# Modelled replacements at a nanobody interface

The target was a polymerase nucleotidyl transferase domain-containing protein from Streptomyces.

Target sequence: MTAMHSSSIRDLRTVADRLLKESPDFKIYLFGSTIRGVSNPQDTDIAIIYPEGSLKLAHRVAERYRTLNFSPPVEVIALSQSEQEEFDFLSSVGASLLWPFPDSN

Starting nanobody, numbered sequentially along the chain: QVQLQESGGGLVQPGGSLRLSCAASGDTSGIYMVGWYRQAPGHQRELVAVKEVLGSQLYTESVKGRFTISRDNARKMVYLQMNSLKPEDTAVYYCNAKVILDDGDGDEKYTYWGQGTQVTVSS

In silico complex, binder last:
Amino acid sequence: MTAMHSSSIRDLRTVADRLLKESPDFKIYLFGSTIRGVSNPQDTDIAIIYPEGSLKLAHRVAERYRTLNFSPPVEVIALSQSEQEEFDFLSSVGASLLWPFPDSN
Amino acid sequence: QVQLQESGGGLVQPGGSLRLSCAASGDTSGIYMVGWYRQAPGHQRELVAVKEVLGSQLYTESVKGRFTISRDNARKMVYLQMNSLKPEDTAVYYCNAKVILDDGDGDEKYTYWGQGTQVTVSS
């Protein structure tokens, strides 16, 4: 099992849909053991990349993920766009885009 | 305001270890992220590691597996454990803290820096 269960992914996307509906410059990624295909991942690793000036909203989204009753438990980090550029985190961990996600509709 | 004081730098042989400490004082209640940066002579300051107060940590590629950032919230300390040190790790190391303050006009984001501690790795 190299990918998350699809209902689990939908739950993660629902958090973003509800909180970020009018915030189109946010991006949310999965990374870590869940992406690498480890059979028993110990956590669900999420990165929130937010535009400058949106720190409070980013922290609200992060806190919502941390309080979600999710298995395996969510670990989340929030980086501004400039912090991601400075650190190049997403490439270094092979992150995969979770949200926004163009559904079939 | 937050004041940051680094310590623990020094001279070490290649392959050796150092533990840097960063003491935070002042109004630390708004700190949401702490980090370590370094600057070698003639170079720009570069990110080494960051840690969210309530979350995960990140490292620049060249230190992964060798350095560990950690925090002791009760003592208001941030640490950088540096193992398997190499000559290219030679730099002044700076601690920083990112703070959000609600001052009634809106939320503002501030970054505070320490004055740095020298790490020299040479045989």

All structures and binding outcomes described here were computational estimates, and none was measured.

## CDR2 and its neighbouring loops

The first step, L54I with L58F in CDR2, was predicted to be harmful. Both replacements changed side-chain shape while remaining hydrophobic. Neither the variant nor the starting nanobody could be placed reliably on the target, so contacts offered no explanation. The starting design remained the reference, meaning the best design so far, on which each step was built and against which it was judged.

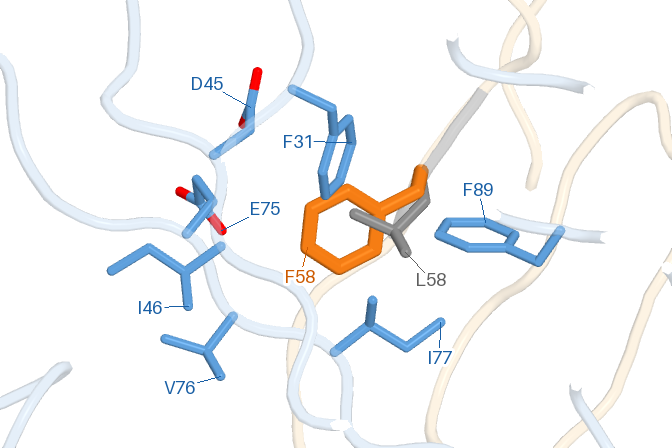
L58F near target Phe31, Ile77 and Phe89, with the old binder laid onto the new pose, the old side chain gray, the new one orange and target residues blue. In every panel, a dashed line is a polar contact in that particular model; the discussion ignores those that don't recur across predictions.

Combining Y32M, L54E and K98E was also predicted to be harmful. This removed an aromatic ring from CDR1 and made CDR2 and CDR3 more negative, but the binding geometry stayed too uncertain to interpret.

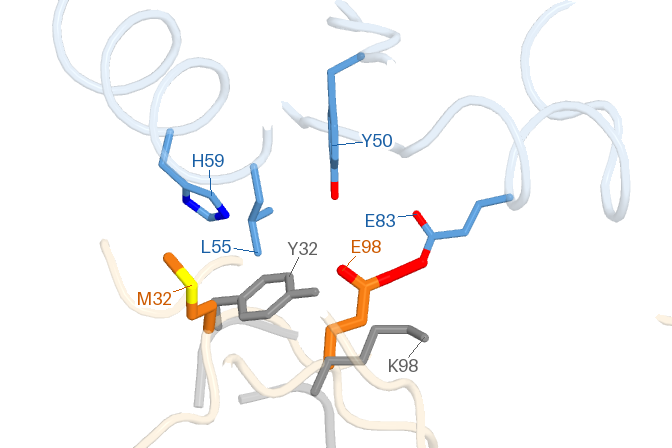
Y32M and K98E with target Tyr50, Leu55, His59 and Glu83.

L54V with S56G was predicted to be helpful and became the reference. A credible pose emerged, in which binder Val54 grazed target Arg66 and binder Gly56 lay lightly against target Arg66, Val76 and Ile77. With contacts so faint, the benefit may have come from smaller residues letting CDR2 approach the target strand.

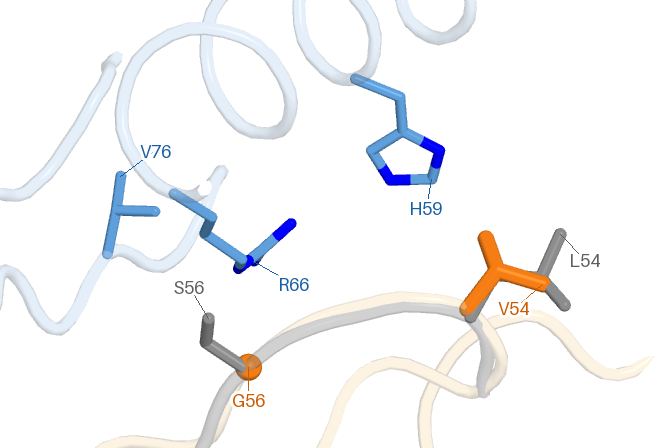
S56G and L54V near target His59, Arg66 and Val76, with the old binder laid onto the new pose.

The set Y32K, V50L and G56E was predicted to be very harmful. In the reference, binder Tyr32 rested on target Leu55 and hydrogen-bonded to Glu83, while binder Val50 packed against target Ile77 and Phe87. The variant had no dependable pose. Loss of the ring or crowding at binder positions 50 and 56 could have been responsible.

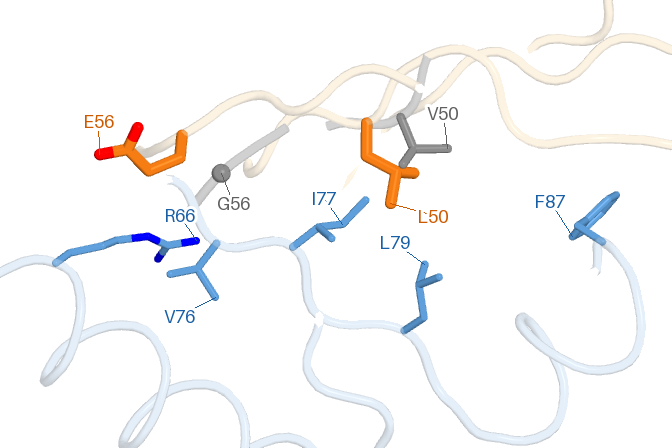
G56E and V50L with target Arg66, Val76, Ile77 and Phe87.

Pairing E52Y with K109Y was predicted to be harmful. Binder Glu52 had formed a salt bridge with target Arg66 and hydrogen bonds to His59 and the Ala78 backbone, and binder Lys109 had paired with the target's own Glu52. Neutral tyrosines could preserve neither salt bridge, and the nanobody's placement became uncertain.

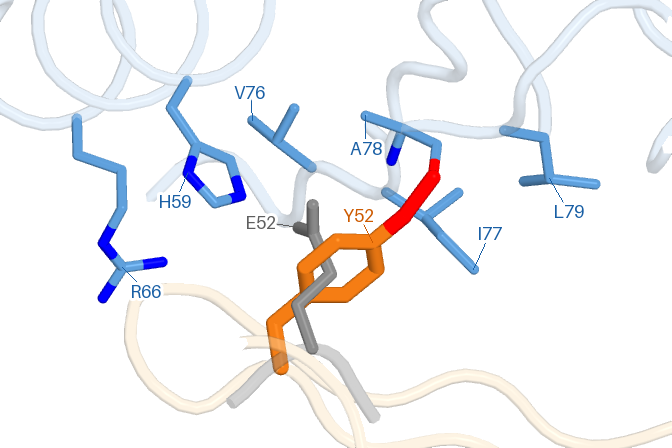
E52Y with target His59, Arg66, Ile77 and Ala78.

## CDR1 and CDR3 near target Leu55

Y32F with K109E was predicted to be very helpful, and both were carried forward. Binder Phe32 gave up the hydrogen bond to target Glu83 but packed against Leu55 and His59. Binder Glu109 exchanged the old salt bridge for a hydrogen bond to target Tyr50 and packing against Tyr50 and Leu55, despite lying near the like-charged Glu83. Elsewhere, binder Met33 reached target Ile77, and binder Asp107 bonded to the backbone of target Lys56. Better seating of the two loops plausibly outweighed the charge penalty.

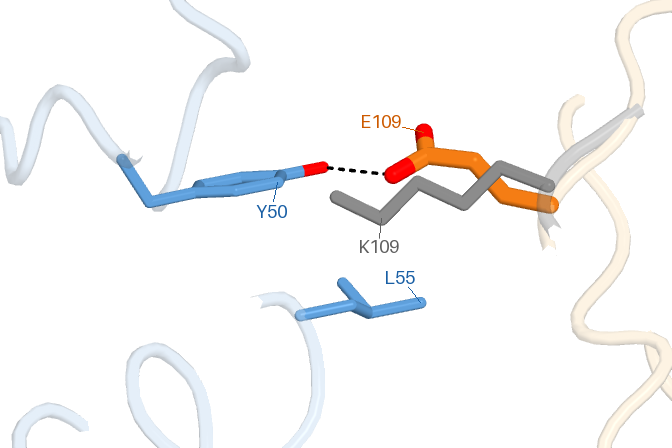
K109E near target Tyr50 and Leu55, with the old binder laid onto the new pose.

## CDR2 along the target strand at Val76

The replacements E52S, V54Y and L58I were predicted to be helpful and formed the next reference. Binder Ser52 lost the salt bridge to target Arg66 but hydrogen-bonded to the Val76 backbone. Where binder Val54 had offered only a backbone bond to Arg66, Tyr54 lay against the target helix at His59, Ala62, Glu63 and Arg66, hydrogen-bonded to His59 and paired its backbone with Val76. Binder Ile58 kept the leucine's contacts with target Phe31, Phe89 and Val93 and added Ile77. The broader packing probably contributed, although no replacement was tested alone.

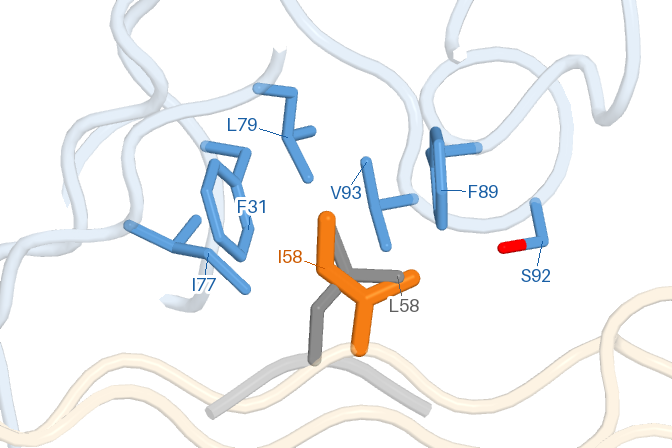
L58I with target Phe31, Ile77, Phe89 and Val93.

Y54I with G55V was predicted to be very harmful. It removed the ring lying against the target helix and added bulk where binder Gly55 had skimmed target Glu75 and Val76. No reliable pose remained, perhaps because adjacent β-branched residues also restricted the loop's shape.

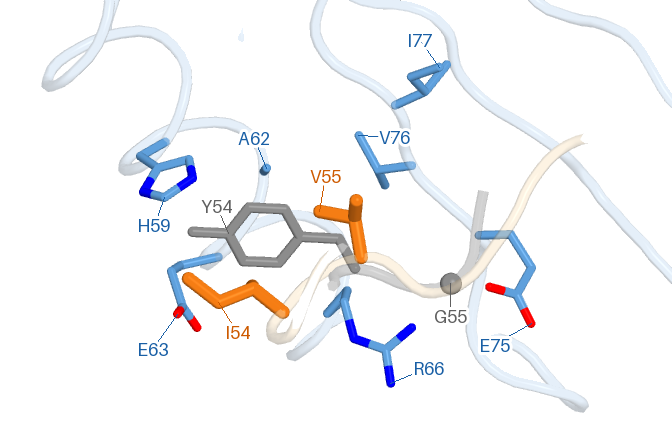
Y54I and G55V with target His59, Arg66, Glu75 and Val76.

The prediction for Y54L, G56S, I58L and E109K was likewise very harmful. These reversions to starting residues removed the binder's Tyr54 ring, the Glu109 side chain that bonded to target Tyr50, and the glycine whose backbone paired with target Val76. The complex could no longer be modelled with confidence, and the individual effects could not be separated.

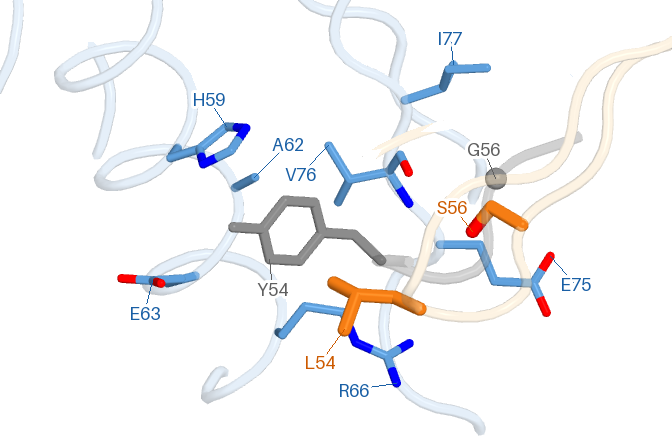
Y54L and G56S near target His59, Arg66 and Val76, with the variant laid onto the earlier design's pose.

Introducing S52I and G55H was predicted to be very harmful. Binder Ile52 lacked the hydroxyl needed to bond to the target Val76 backbone, and binder His55 leaned on target Arg66. The nanobody shifted, pulling its Met33 away from target Ile77 and Leu79 and its Val50 away from target Phe89. The larger side chains apparently did not fit the earlier arrangement.

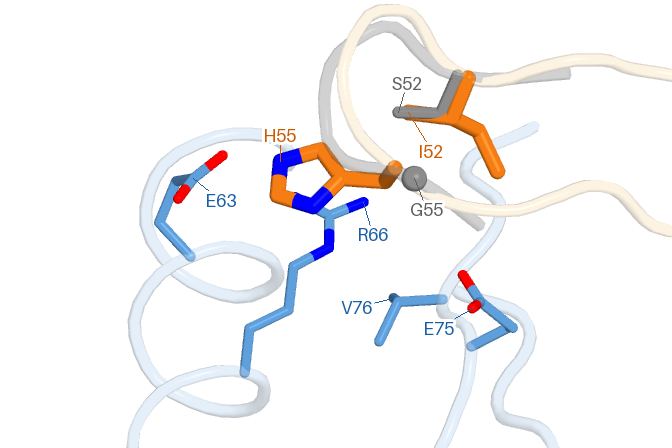
G55H and S52I near target Arg66, Glu75 and Val76, with the old binder laid onto the new pose.

## The central strand and its flanks

M33R, I100P, D103G and E108Q were together predicted to be helpful, and the reference took on all four. Binder Arg33 retained the methionine's packing against target Ile77 and Leu79, while adding a hydrogen bond to the Ala78 backbone and a salt bridge to Glu83. Its aliphatic stem and charged tip seemed well suited to a hydrophobic patch bordered by an acid, though its contribution was not isolated. In CDR3, Pro100 kept contact with target Leu55 but not His59, Gln108 brushed target Gly53 and Leu55, and position 103 still made no persistent contact.

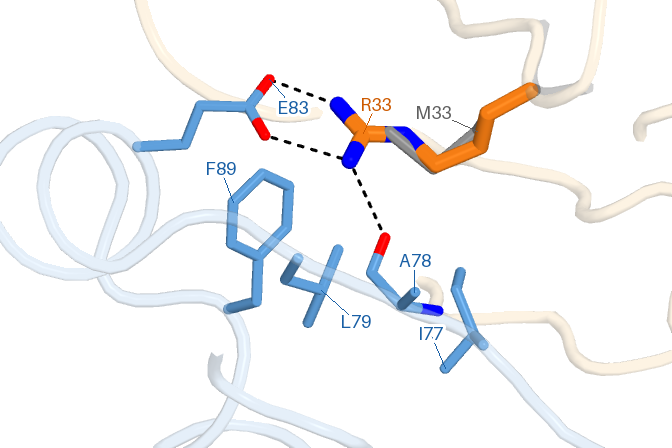
M33R with target Ile77, Ala78, Leu79 and Glu83.

The step comprising G56K, D105Y and G106L was predicted to be very harmful. Binder Gly56 and Gly106 had paired their backbones with target Val76 and Lys56, respectively, and both pairings disappeared. In a shifted pose, the new lysine met target Glu75, the leucine found no steady partner, and the tyrosine remained peripheral. The glycines had probably allowed a close approach that side chains obstructed.

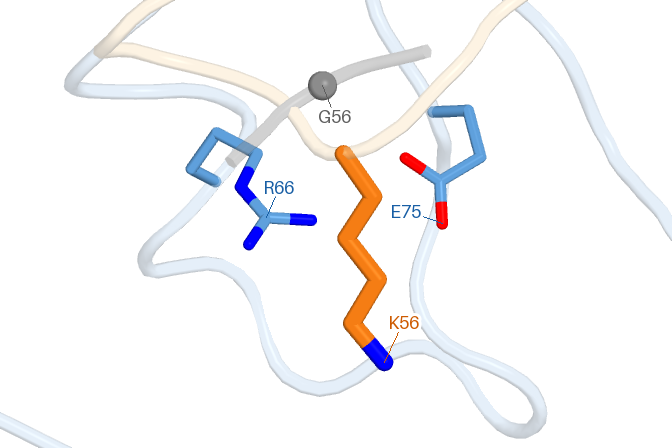
G56K near target Arg66 and Glu75, with the old binder laid onto the new pose.

A very harmful result was also predicted for R33K, Y54F and G56R. Binder Lys33 preserved the arginine's polar contacts but not its packing, and binder Phe54 covered less of the helix. Although binder Arg56 gained a salt bridge to target Asp43, binder positions 52, 54 and 56 all lost their bonds to target Val76. The new charge pair seemed a poor substitute for strand pairing.

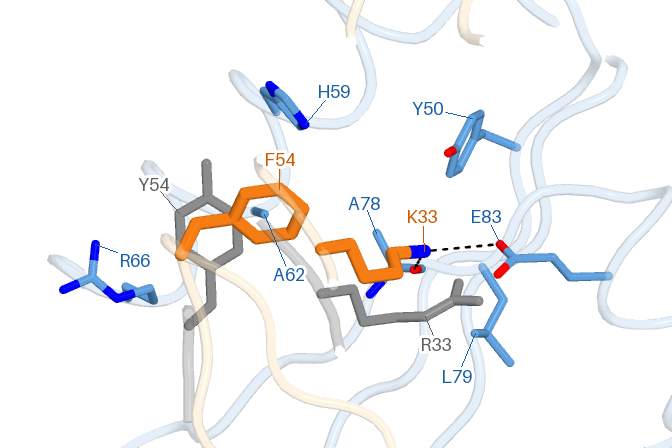
Y54F and R33K with target His59, Ala62, Ala78 and Glu83.

G55F with D107E was predicted to be harmful. Binder Glu107 maintained and extended the aspartate's contacts with target Gly53, Leu55 and Lys56, and binder Phe55 gained packing against target Ala62 and Val76 through Ala78. However, the pose moved, separating binder Arg33 from target Ile77 and Leu79 and binder Val50 from target Phe89. Local gains appeared to have come at the expense of central packing.

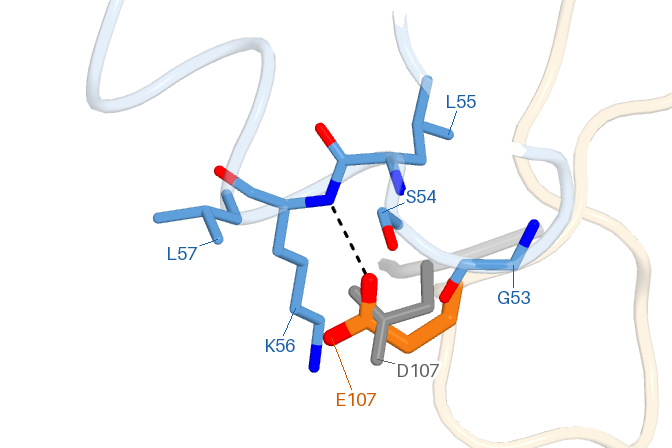
D107E with target Gly53, Ser54, Leu55 and Lys56.

## The aromatic and charged contacts

Together, F32W, Y54I, D105S and E109R were predicted to be very harmful. They enlarged the binder ring lying against target Leu55 and His59, removed the one covering the helix, altered a marginal contact with target Lys56 and reversed the charge beside target Tyr50. No trustworthy pose resulted, as in the earlier step containing Y54I.

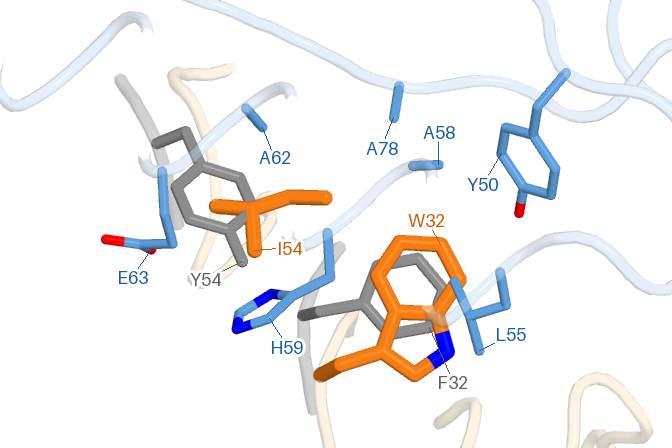
Y54I and F32W with target Tyr50, Leu55, His59 and Glu63.

For V50Y with K98S, the prediction was again very harmful. Binder Tyr50 kept the valine's packing against target Ile77 and Phe89, reached Leu79 and hydrogen-bonded to Glu83. Binder Ser98, however, lost the lysine's salt bridge to Glu83, and binder Tyr59 lost its backbone bond to target Ser92. Either the missing charge or the added bulk could have explained the decline.

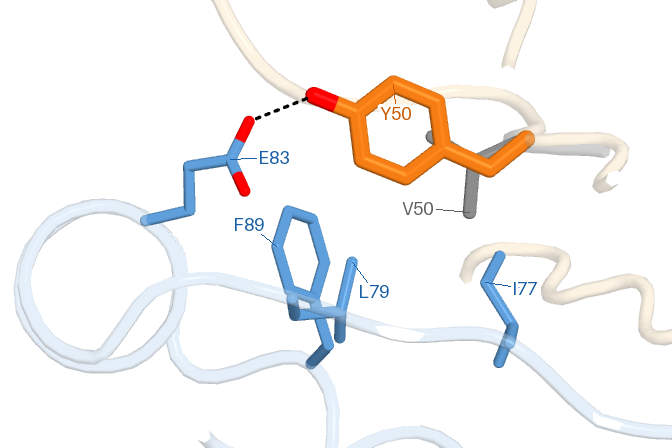
V50Y with target Ile77, Leu79, Glu83 and Phe89.

F32S, Y54H, G55T and D105R were predicted to be harmful as a group. Binder Ser32 no longer held target Leu55 or His59, and binder His54 covered less of the helix, though it bonded to target Glu63. Binder Thr55 and Arg105 made new hydrogen bonds to target Val76 and Lys56, respectively. These apparently failed to offset a shift that again cost binder Arg33 and Val50 packing contacts.

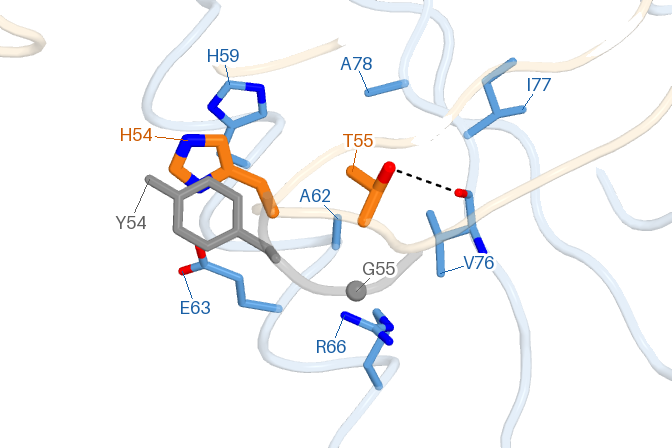
Y54H and G55T near target His59, Glu63 and Val76, with the old binder laid onto the new pose.

F32Y with D105N was predicted to be harmless, performing about as well as the reference, which was kept. Binder Tyr32 packed against target Leu55 and His59 as phenylalanine had, and binder Asn105 stayed peripheral. Hydrogen bonds from binder Tyr54 to target His59 and from binder Asp107 to target Lys56 disappeared, suggesting that neither was essential. The tolerance of tyrosine also hinted that K109E had mattered more than Y32F in their shared step.

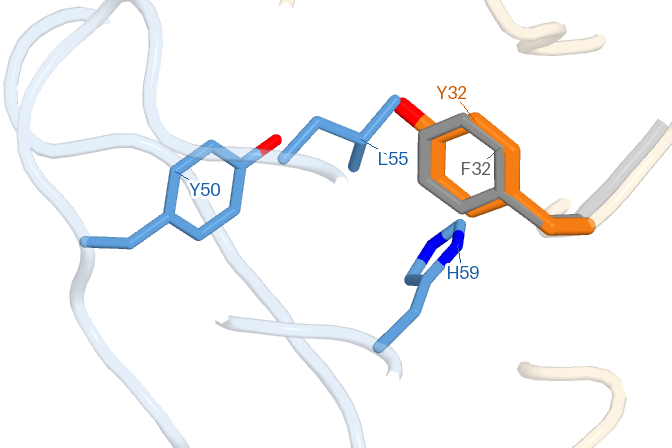
F32Y with target Tyr50, Leu55 and His59.

## The interface as a whole

The best design carried Y32F, M33R, E52S, L54Y, S56G, L58I, I100P, D103G, E108Q and K109E. It had a confidently modelled interface and was predicted to bind far better than the starting nanobody.

Final sequence: QVQLQESGGGLVQPGGSLRLSCAASGDTSGIFRVGWYRQAPGHQRELVAVKSVYGGQIYTESVKGRFTISRDNARKMVYLQMNSLKPEDTAVYYCNAKVPLDGGDGDQEYTYWGQGTQVTVSS

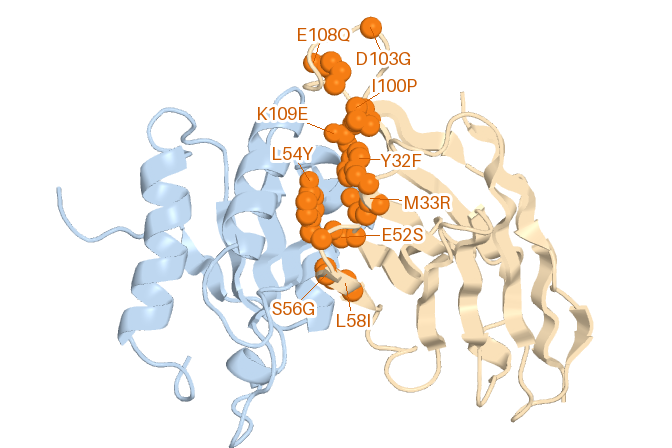
The whole final complex, with the target pale blue, the binder pale orange and side chains that differ from the start as orange spheres.

The predictions favored a binder whose CDR2 lay close along the target backbone at Val76, with a small hydrogen-bonding serine at 52, glycines at 55 and 56, and a tyrosine at 54 covering the adjoining helix. Compact hydrophobic side chains at binder positions 50 and 58 met the target patch around Ile77 and Phe89, supported by framework Tyr37 and Leu47. Long, positive side chains at binder positions 33 and 98 engaged target Glu83, with arginine at 33 also packing against the strand. Around target Leu55, the favored binder offered phenylalanine or tyrosine at 32, backbone pairing through Gly106 and Asp107, and a glutamate at 109 directed at target Tyr50.

Because replacements always came in groups, preferences at single positions remained inferences. The predictions argued against replacing the binder's glycines at 55, 56 or 106, giving up Tyr54 or Lys98, enlarging Val50, or restoring a positive charge at 109. They also consistently disfavored variants that gained local contacts while pulling the nanobody away from its packing on target Ile77, Leu79 and Phe89.